The target was an RNA polymerase sigma-70 region 4 domain-containing protein from Bacillota, possibly a single domain of it: MKTFSMIREDLKNIRYYYSRQKEMTNSARIVGESTILKTIEAYNAAICQASPKLYELYVCMYVENKTQEAAAEEFGYAREHITRLNKQLLRFLQNHLTA

The starting design was a 73-residue minibinder: SDNLRSFSFRFETKNGDIYTVVVVEDLDDGDKAAFFLFKMKDGEGELVYFEDIPPDAPTEELEKKAKDIAESQ

This is the structural model for those sequences.
């Protein structure tokens, strides 16, 4: 079972992938299959089982690379609520990703 | 965009691990290049380090950087 620390590291890598997606895609011509793609597929499969709220948070923060403050503004929540919701997301991922 | 240029090099650490560096430049947006370091195993690359770097960083500098990072793994 992944720890929160391991999941945060995966999410950091996922954010970077989407921020540099064309460059990451180009690198596949050189390195072949990349483990980051397997990680993204696993996280996408897990998140597809999440509540709509957690799904939208994941997309907002980790695919679209918005801050918790920007997400709070977009959803109309207090920043503290986004912080709690992100923790729910981490726990959801911990319970739906296998080691 | 379709206007990317990349180069790569590969090296082996003292413990026999194989690494590949890929640098990707966007020729239409020349402010930054992407520096990727992959640990190679069984035909797959594990992304172990990434950084935005200046687009004209000397290859010798990139090689040293990559080897230092790999040895710290």

The site comprised a helical surface of the target, including Y16, K22, E23, M24, N26, S27, I30 and V31, with R20 and G32 to S34 in loops and T35 in the helix beyond. The binder met it with four strands. All structures and effects below were computed, and none was tested experimentally.

## Mutant 1: positions 34 and 44

The binder's changes were A to P at position 34 and E to M at position 44. The alanine had touched target E23, while the glutamate had paired with target K38 but lain near the like-charged E33. This mutant was predicted to bind more tightly and became the working design. Proline added contact with target R20, and methionine lay against target E33, T35 and K38. Reduced repulsion and broader packing may both have contributed.

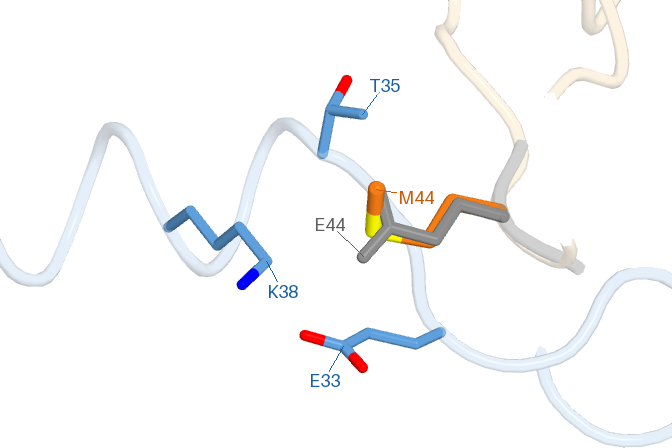
E to M at position 44, with the old side chain gray, the new one orange and target E33, T35 and K38 blue. Each close-up shows one of several predicted models, with close polar atoms joined by dashes; only those that persist from model to model count as bonds in the text.

## Mutant 2: positions 4, 24 and 26

This mutant combined L to A at position 4, V to A at position 24 and D to N at position 26. The old residues had covered target K22, E23 and N26, the aspartate forming a salt bridge with the lysine. Against the working design, a poorer binder was predicted. Of these contacts, only that with target E23 survived, suggesting a cost from lost packing and charge pairing.

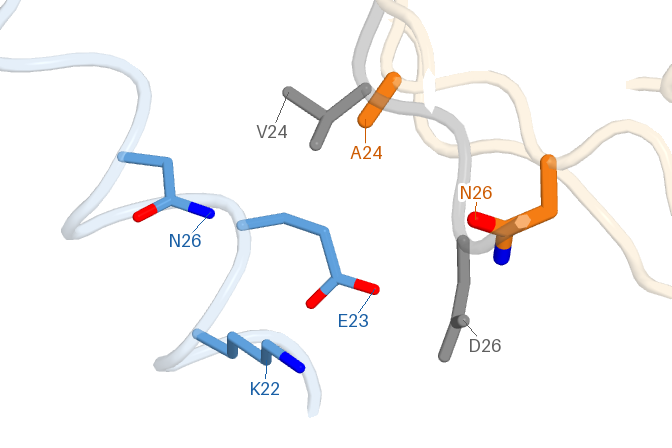
V to A at position 24 and D to N at position 26, beside target K22, E23 and N26.

## Mutant 3: positions 4 and 46

L to G at position 4 accompanied E to M at position 46. The leucine had rested on target K22 and N26, and the glutamate had grazed target T35. Following these changes, modelled binding was far weaker. Methionine settled against target T35, but glycine made no lasting contact and may also have loosened the first strand.

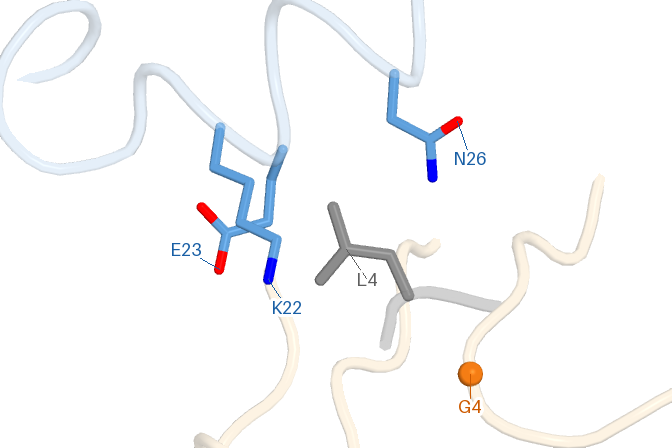
L to G at position 4, near target K22, E23 and N26.

## Mutant 4: positions 7, 34 and 46

The changes were F to K at position 7, P to N at position 34 and E to K at position 46. Only the proline had made firm contact, with target R20 and E23. The result was a large predicted downgrade. Asparagine lost target R20, which now lay near the like-charged binder K32. Removing the phenylalanine may also have disturbed the fold.

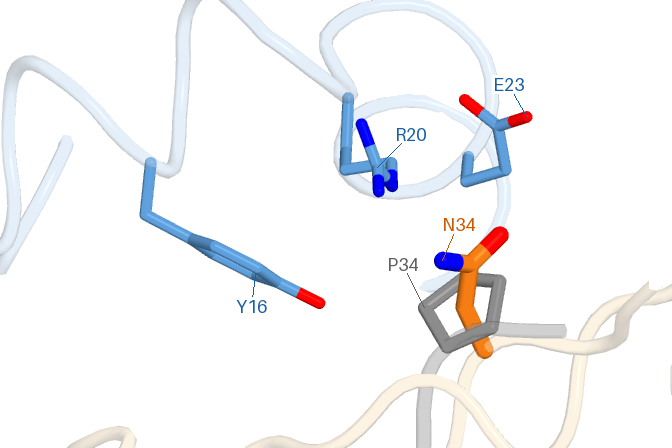
P to N at position 34, with target Y16, R20 and E23.

## Mutant 5: positions 32 and 50

K to H at position 32 replaced a loop residue that had brushed target R20, and F to I at position 50 replaced a ring lying on target K12 and Y16. The mutant was expected to bind less strongly. Histidine made no persistent contact, and isoleucine retained only target Y16, perhaps lacking the ring's reach.

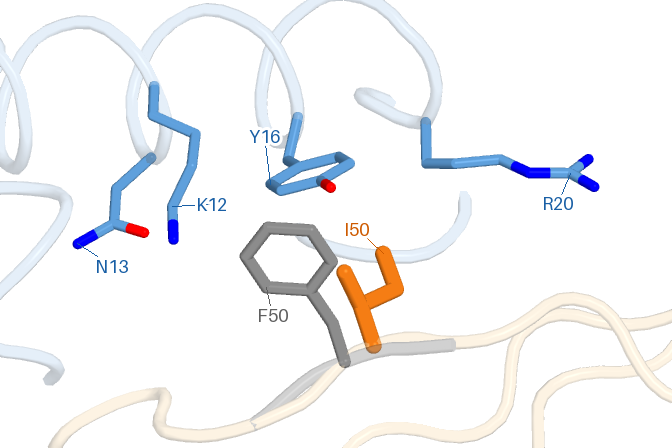
F to I at position 50, among target K12, N13, Y16 and R20.

## Mutant 6: positions 6 and 43

S to V at position 6 was paired with G to Y at position 43. The serine had skimmed target N26 and I30, and the glycine target V31 and E33. Predicted binding was less tight than for the working design. Valine engaged target I30 and tyrosine gained nothing. The cost may have been indirect, since binder V24 lost target N26 and binder G45 lost its hydrogen bond to target S34.

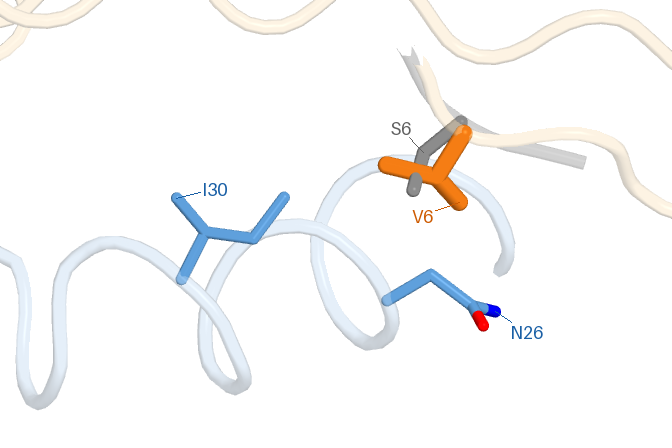
S to V at position 6, beside target N26 and I30.

## Mutant 7: positions 1 and 46

The changes were S to E at position 1 and E to T at position 46, where contact with target K22 and T35, respectively, had been marginal. They were predicted to leave binding about unchanged and were not kept. Glutamate found no stable partner, and threonine's new hydrogen bond to target T35 apparently added little.

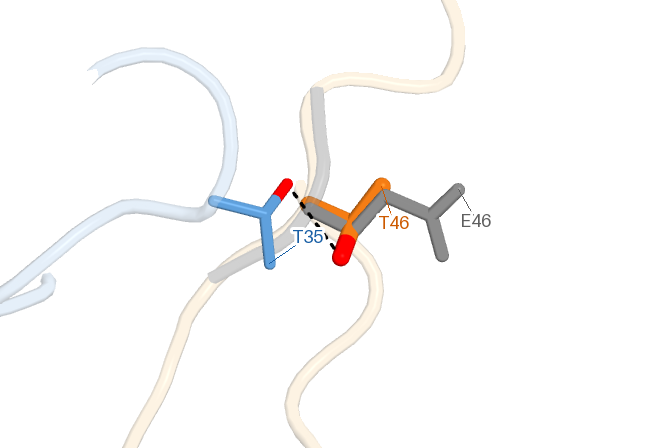
E to T at position 46, next to target T35.

## Mutant 8: positions 45 and 52

The fourth strand received G to W at position 45 and D to E at position 52. The glycine backbone had hydrogen-bonded to target E33, S34 and T35, and the aspartate had engaged target Y16 and R20. Afterward, modelled binding was stronger, and both changes entered the working design. Tryptophan covered target V31 and, of those backbone bonds, kept the one to target T35. Glutamate preserved the aspartate's hydrogen bond and salt bridge. Added nonpolar burial was a plausible reason, although neither change was tested alone.

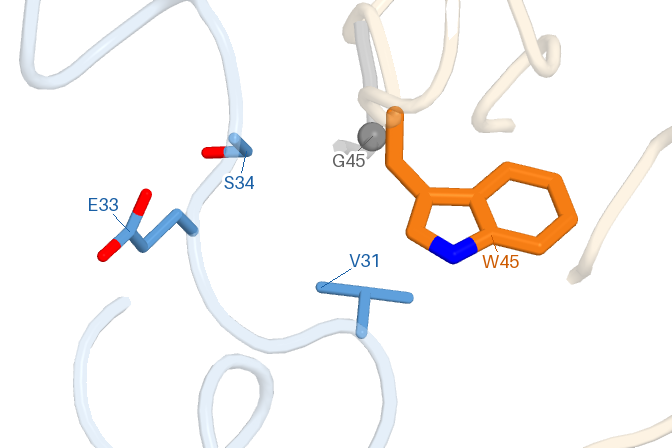
G to W at position 45, with target V31, E33 and S34.

## Mutant 9: positions 36, 38 and 46

This mutant carried F to V at position 36, F to W at position 38 and E to K at position 46. Binder F36 had spanned target Y16, E23, M24 and S27, binder F38 had met target V31 and S34, and the glutamate had grazed target T35. The set was a large predicted upgrade and became the working design. Tryptophan hydrogen-bonded to target S27 and packed against it and target A28, V31, S34 and I36. Valine touched only target M24, and lysine stayed peripheral. The smaller valine may have made room for the larger ring along the third strand.

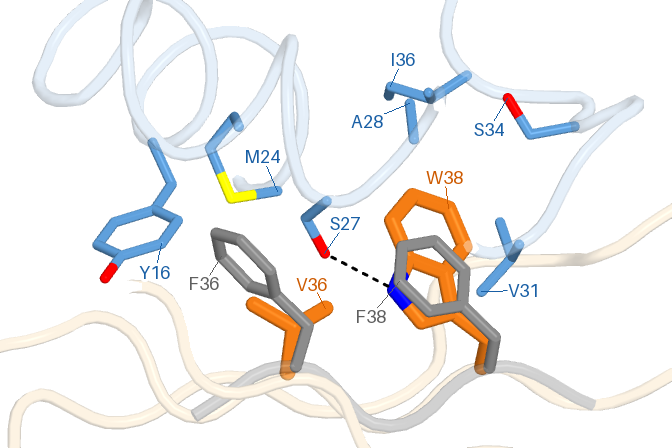
F to W at position 38 and F to V at position 36, with target Y16, M24, S27, A28, V31, S34 and I36.

## Mutant 10: positions 8, 44 and 45

The changes were S to Y at position 8, M to Y at position 44 and W to I at position 45. The serine had brushed target I30, while the other two had held target V31, E33 to T35 and K38, partly through backbone bonds. The mutant was expected to bind far less strongly. Binder Y8 reached target I30, but the pose shifted and positions 44 and 45 lost nearly all contact, suggesting that they had anchored the fourth strand.

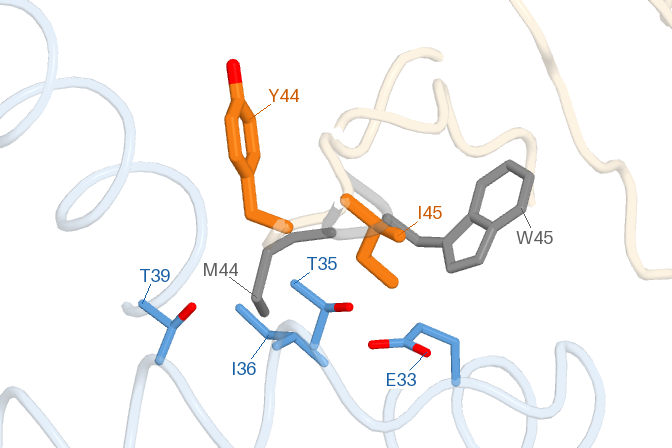
W to I at position 45 and M to Y at position 44, near target E33, T35, I36 and T39, with the old binder overlaid on the new pose.

## Mutant 11: positions 46, 47 and 51

K to L at position 46, L to M at position 47 and E to D at position 51 came together. Binder L47 had rested on target N13, and the others had grazed target T35 and Y16. This mutant was predicted to bind less tightly. The new leucine packed against target T35 and methionine added target I36, gains that left the decline unexplained, although binder D2 lost target K22.

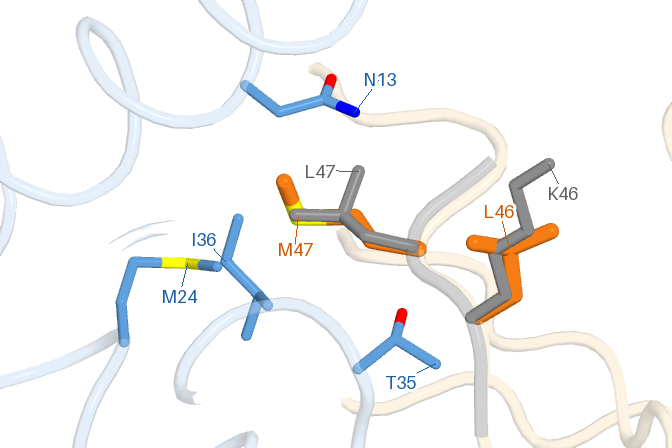
L to M at position 47 and K to L at position 46, with target N13, M24, T35 and I36.

## Mutant 12: positions 22, 24 and 50

The changes were V to D at position 22, V to T at position 24 and F to V at position 50. The valines had covered target E23, N26, S27 and I30, and the phenylalanine target K12 and Y16. A far poorer binder was predicted. It could not be placed reliably, so its contacts were unknown. Burying a charge beside target I30 was one plausible cost.

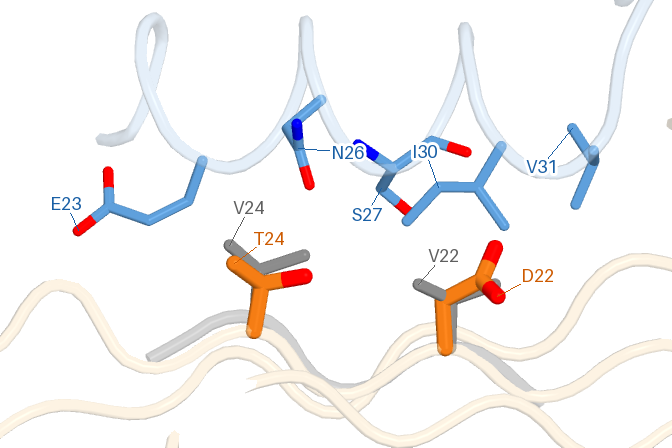
V to D at position 22 and V to T at position 24, overlaid on the earlier pose beside target E23, N26, S27, I30 and V31.

## Mutant 13: positions 36, 46 and 50

This mutant combined V to L at position 36, K to D at position 46 and F to D at position 50. The valine had touched target M24, the lysine had skimmed target T35, and the ring had met target K12 and Y16. Computed binding was then weaker. Leucine added target Y16 and binder D46 hydrogen-bonded to target T35, but binder D50 kept only target Y16. Losing the ring may have outweighed the gains.

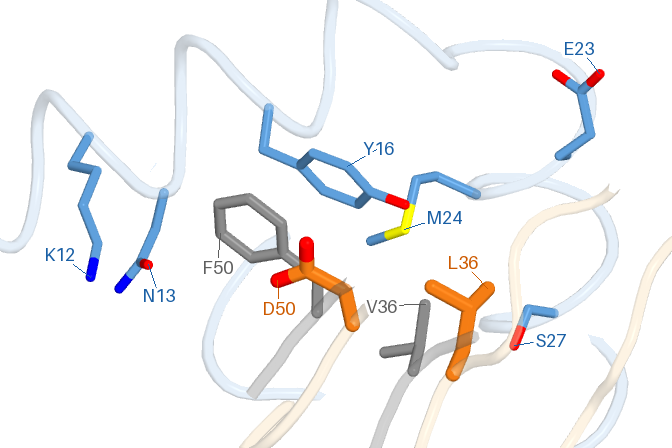
V to L at position 36 and F to D at position 50, among target residues including K12, Y16 and M24.

## Mutant 14: positions 38 and 44

W to Y at position 38 accompanied M to L at position 44. The tryptophan had contacted target S27, A28, V31, S34 and I36, and the methionine target E33 to T35 and K38. The pair was a predicted downgrade. Tyrosine kept the hydrogen bond to target S27 but packed only against target V31, while leucine lost target S34. The hydrogen bond apparently could not substitute for broad packing.

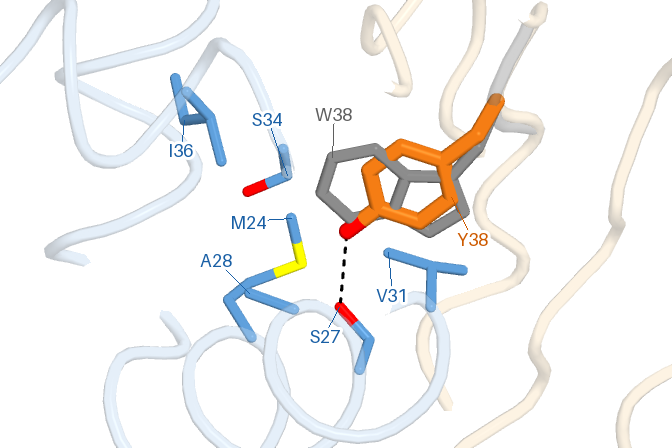
W to Y at position 38, with target M24, S27, A28, V31, S34 and I36.

## Mutant 15: positions 24 and 51

The changes were V to I at position 24 and E to F at position 51. The valine had lain on target E23, N26 and S27, and the glutamate had brushed target Y16. The mutant was expected to bind far less strongly. Isoleucine kept the same partners and phenylalanine found none. Elsewhere, binder K32, P34 and F50 lost contacts while binder V36 and L47 gained some, which did not clearly explain so large a drop.

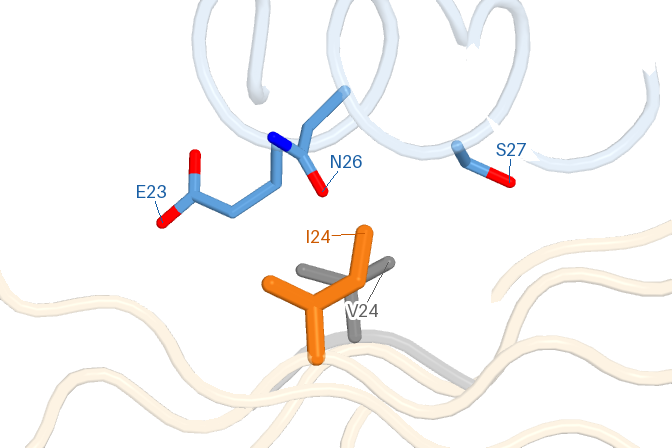
V to I at position 24, against target E23, N26 and S27.

## Mutant 16: positions 2 and 50

D to P at position 2 and F to Q at position 50 replaced the aspartate against target K22 and the ring against target K12 and Y16. Predicted binding was far less tight. No dependable arrangement emerged to explain this, although the other mutants lacking binder F50 had also declined.

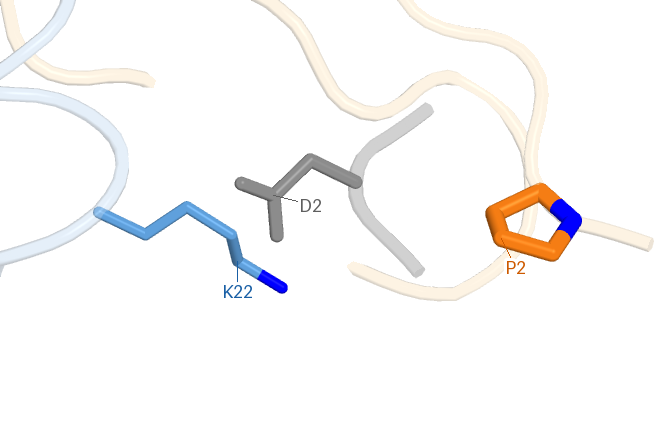
D to P at position 2, overlaid on the earlier pose near target K22.

## Mutant 17: positions 34, 38 and 44

This mutant carried P to N at position 34, W to Y at position 38 and M to E at position 44. The proline had touched target Y16, R20 and E23, and the others the surface from target S27 to K38. The changes were predicted to leave a far poorer binder. Its placement was uncertain, but reduced packing and renewed repulsion from target E33 were possible causes.

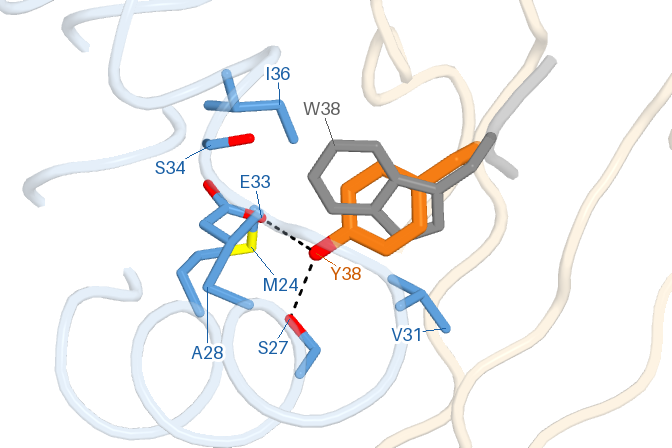
W to Y at position 38, among target residues including S27, V31, E33 and I36.

## Mutant 18: positions 4, 6 and 24

The changes were L to Q at position 4, S to M at position 6 and V to N at position 24. The leucine and valine had covered target K22, E23, N26 and S27, and the serine had grazed target N26 and I30. Following these changes, modelled binding was weaker. Glutamine hydrogen-bonded to target N26, asparagine bonded to the backbone of target E23, and methionine met target I30. The new bonds may not have repaid the cost of removing water from the amides.

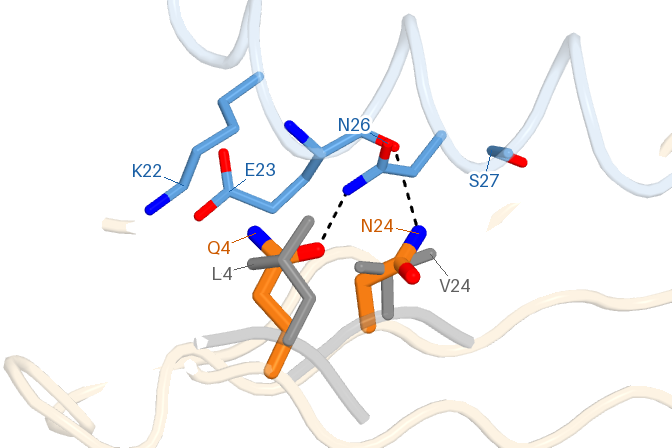
V to N at position 24 and L to Q at position 4, with target K22, E23, N26 and S27.

## Final design

Mutant 9 was the best overall and was predicted to bind far better than the start. It carried P34, V36, W38, M44, W45, K46 and E52 as new binder residues: SDNLRSFSFRFETKNGDIYTVVVVEDLDDGDKAPFVLWKMKDGMWKLVYFEEIPPDAPTEELEKKAKDIAESQ

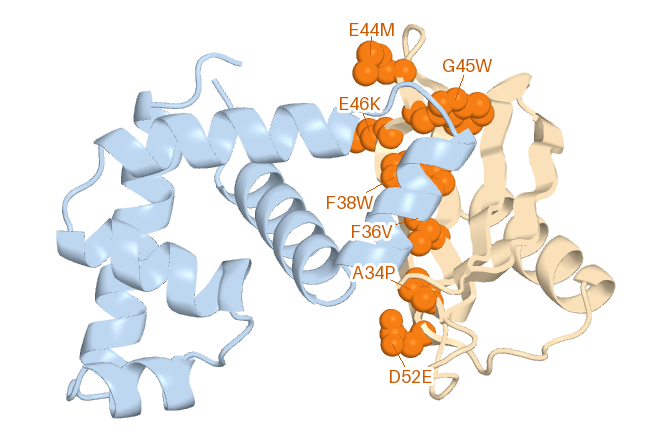
The final complex, with the target pale blue, the binder pale orange and side chains differing from the start as orange spheres.

The predictions favored large, mostly nonpolar side chains around target S27 to I36. Binder W38, with the small V36 nearby, combined broad packing with a hydrogen bond to target S27. Binder W45 covered target V31 and paired its backbone with target E33 and T35, while the flexible, uncharged binder M44 lay alongside. Further along the site, they favored aliphatic binder L4, V22 and V24 against the helix, proline at position 34, and an aromatic ring at position 50 against target K12 and Y16. Acidic binder D26 and E52 paired with target K22 and R20.

Because changes came in groups, individual contributions remained inferences. Within that limit, the predictions argued against smaller or more polar residues at binder positions 4, 22 and 24, against replacing either tryptophan or F50, and against an acid at position 44. Extra contacts with target I30 from positions 6 and 8, or with target T35 from position 46, never accompanied a predicted gain.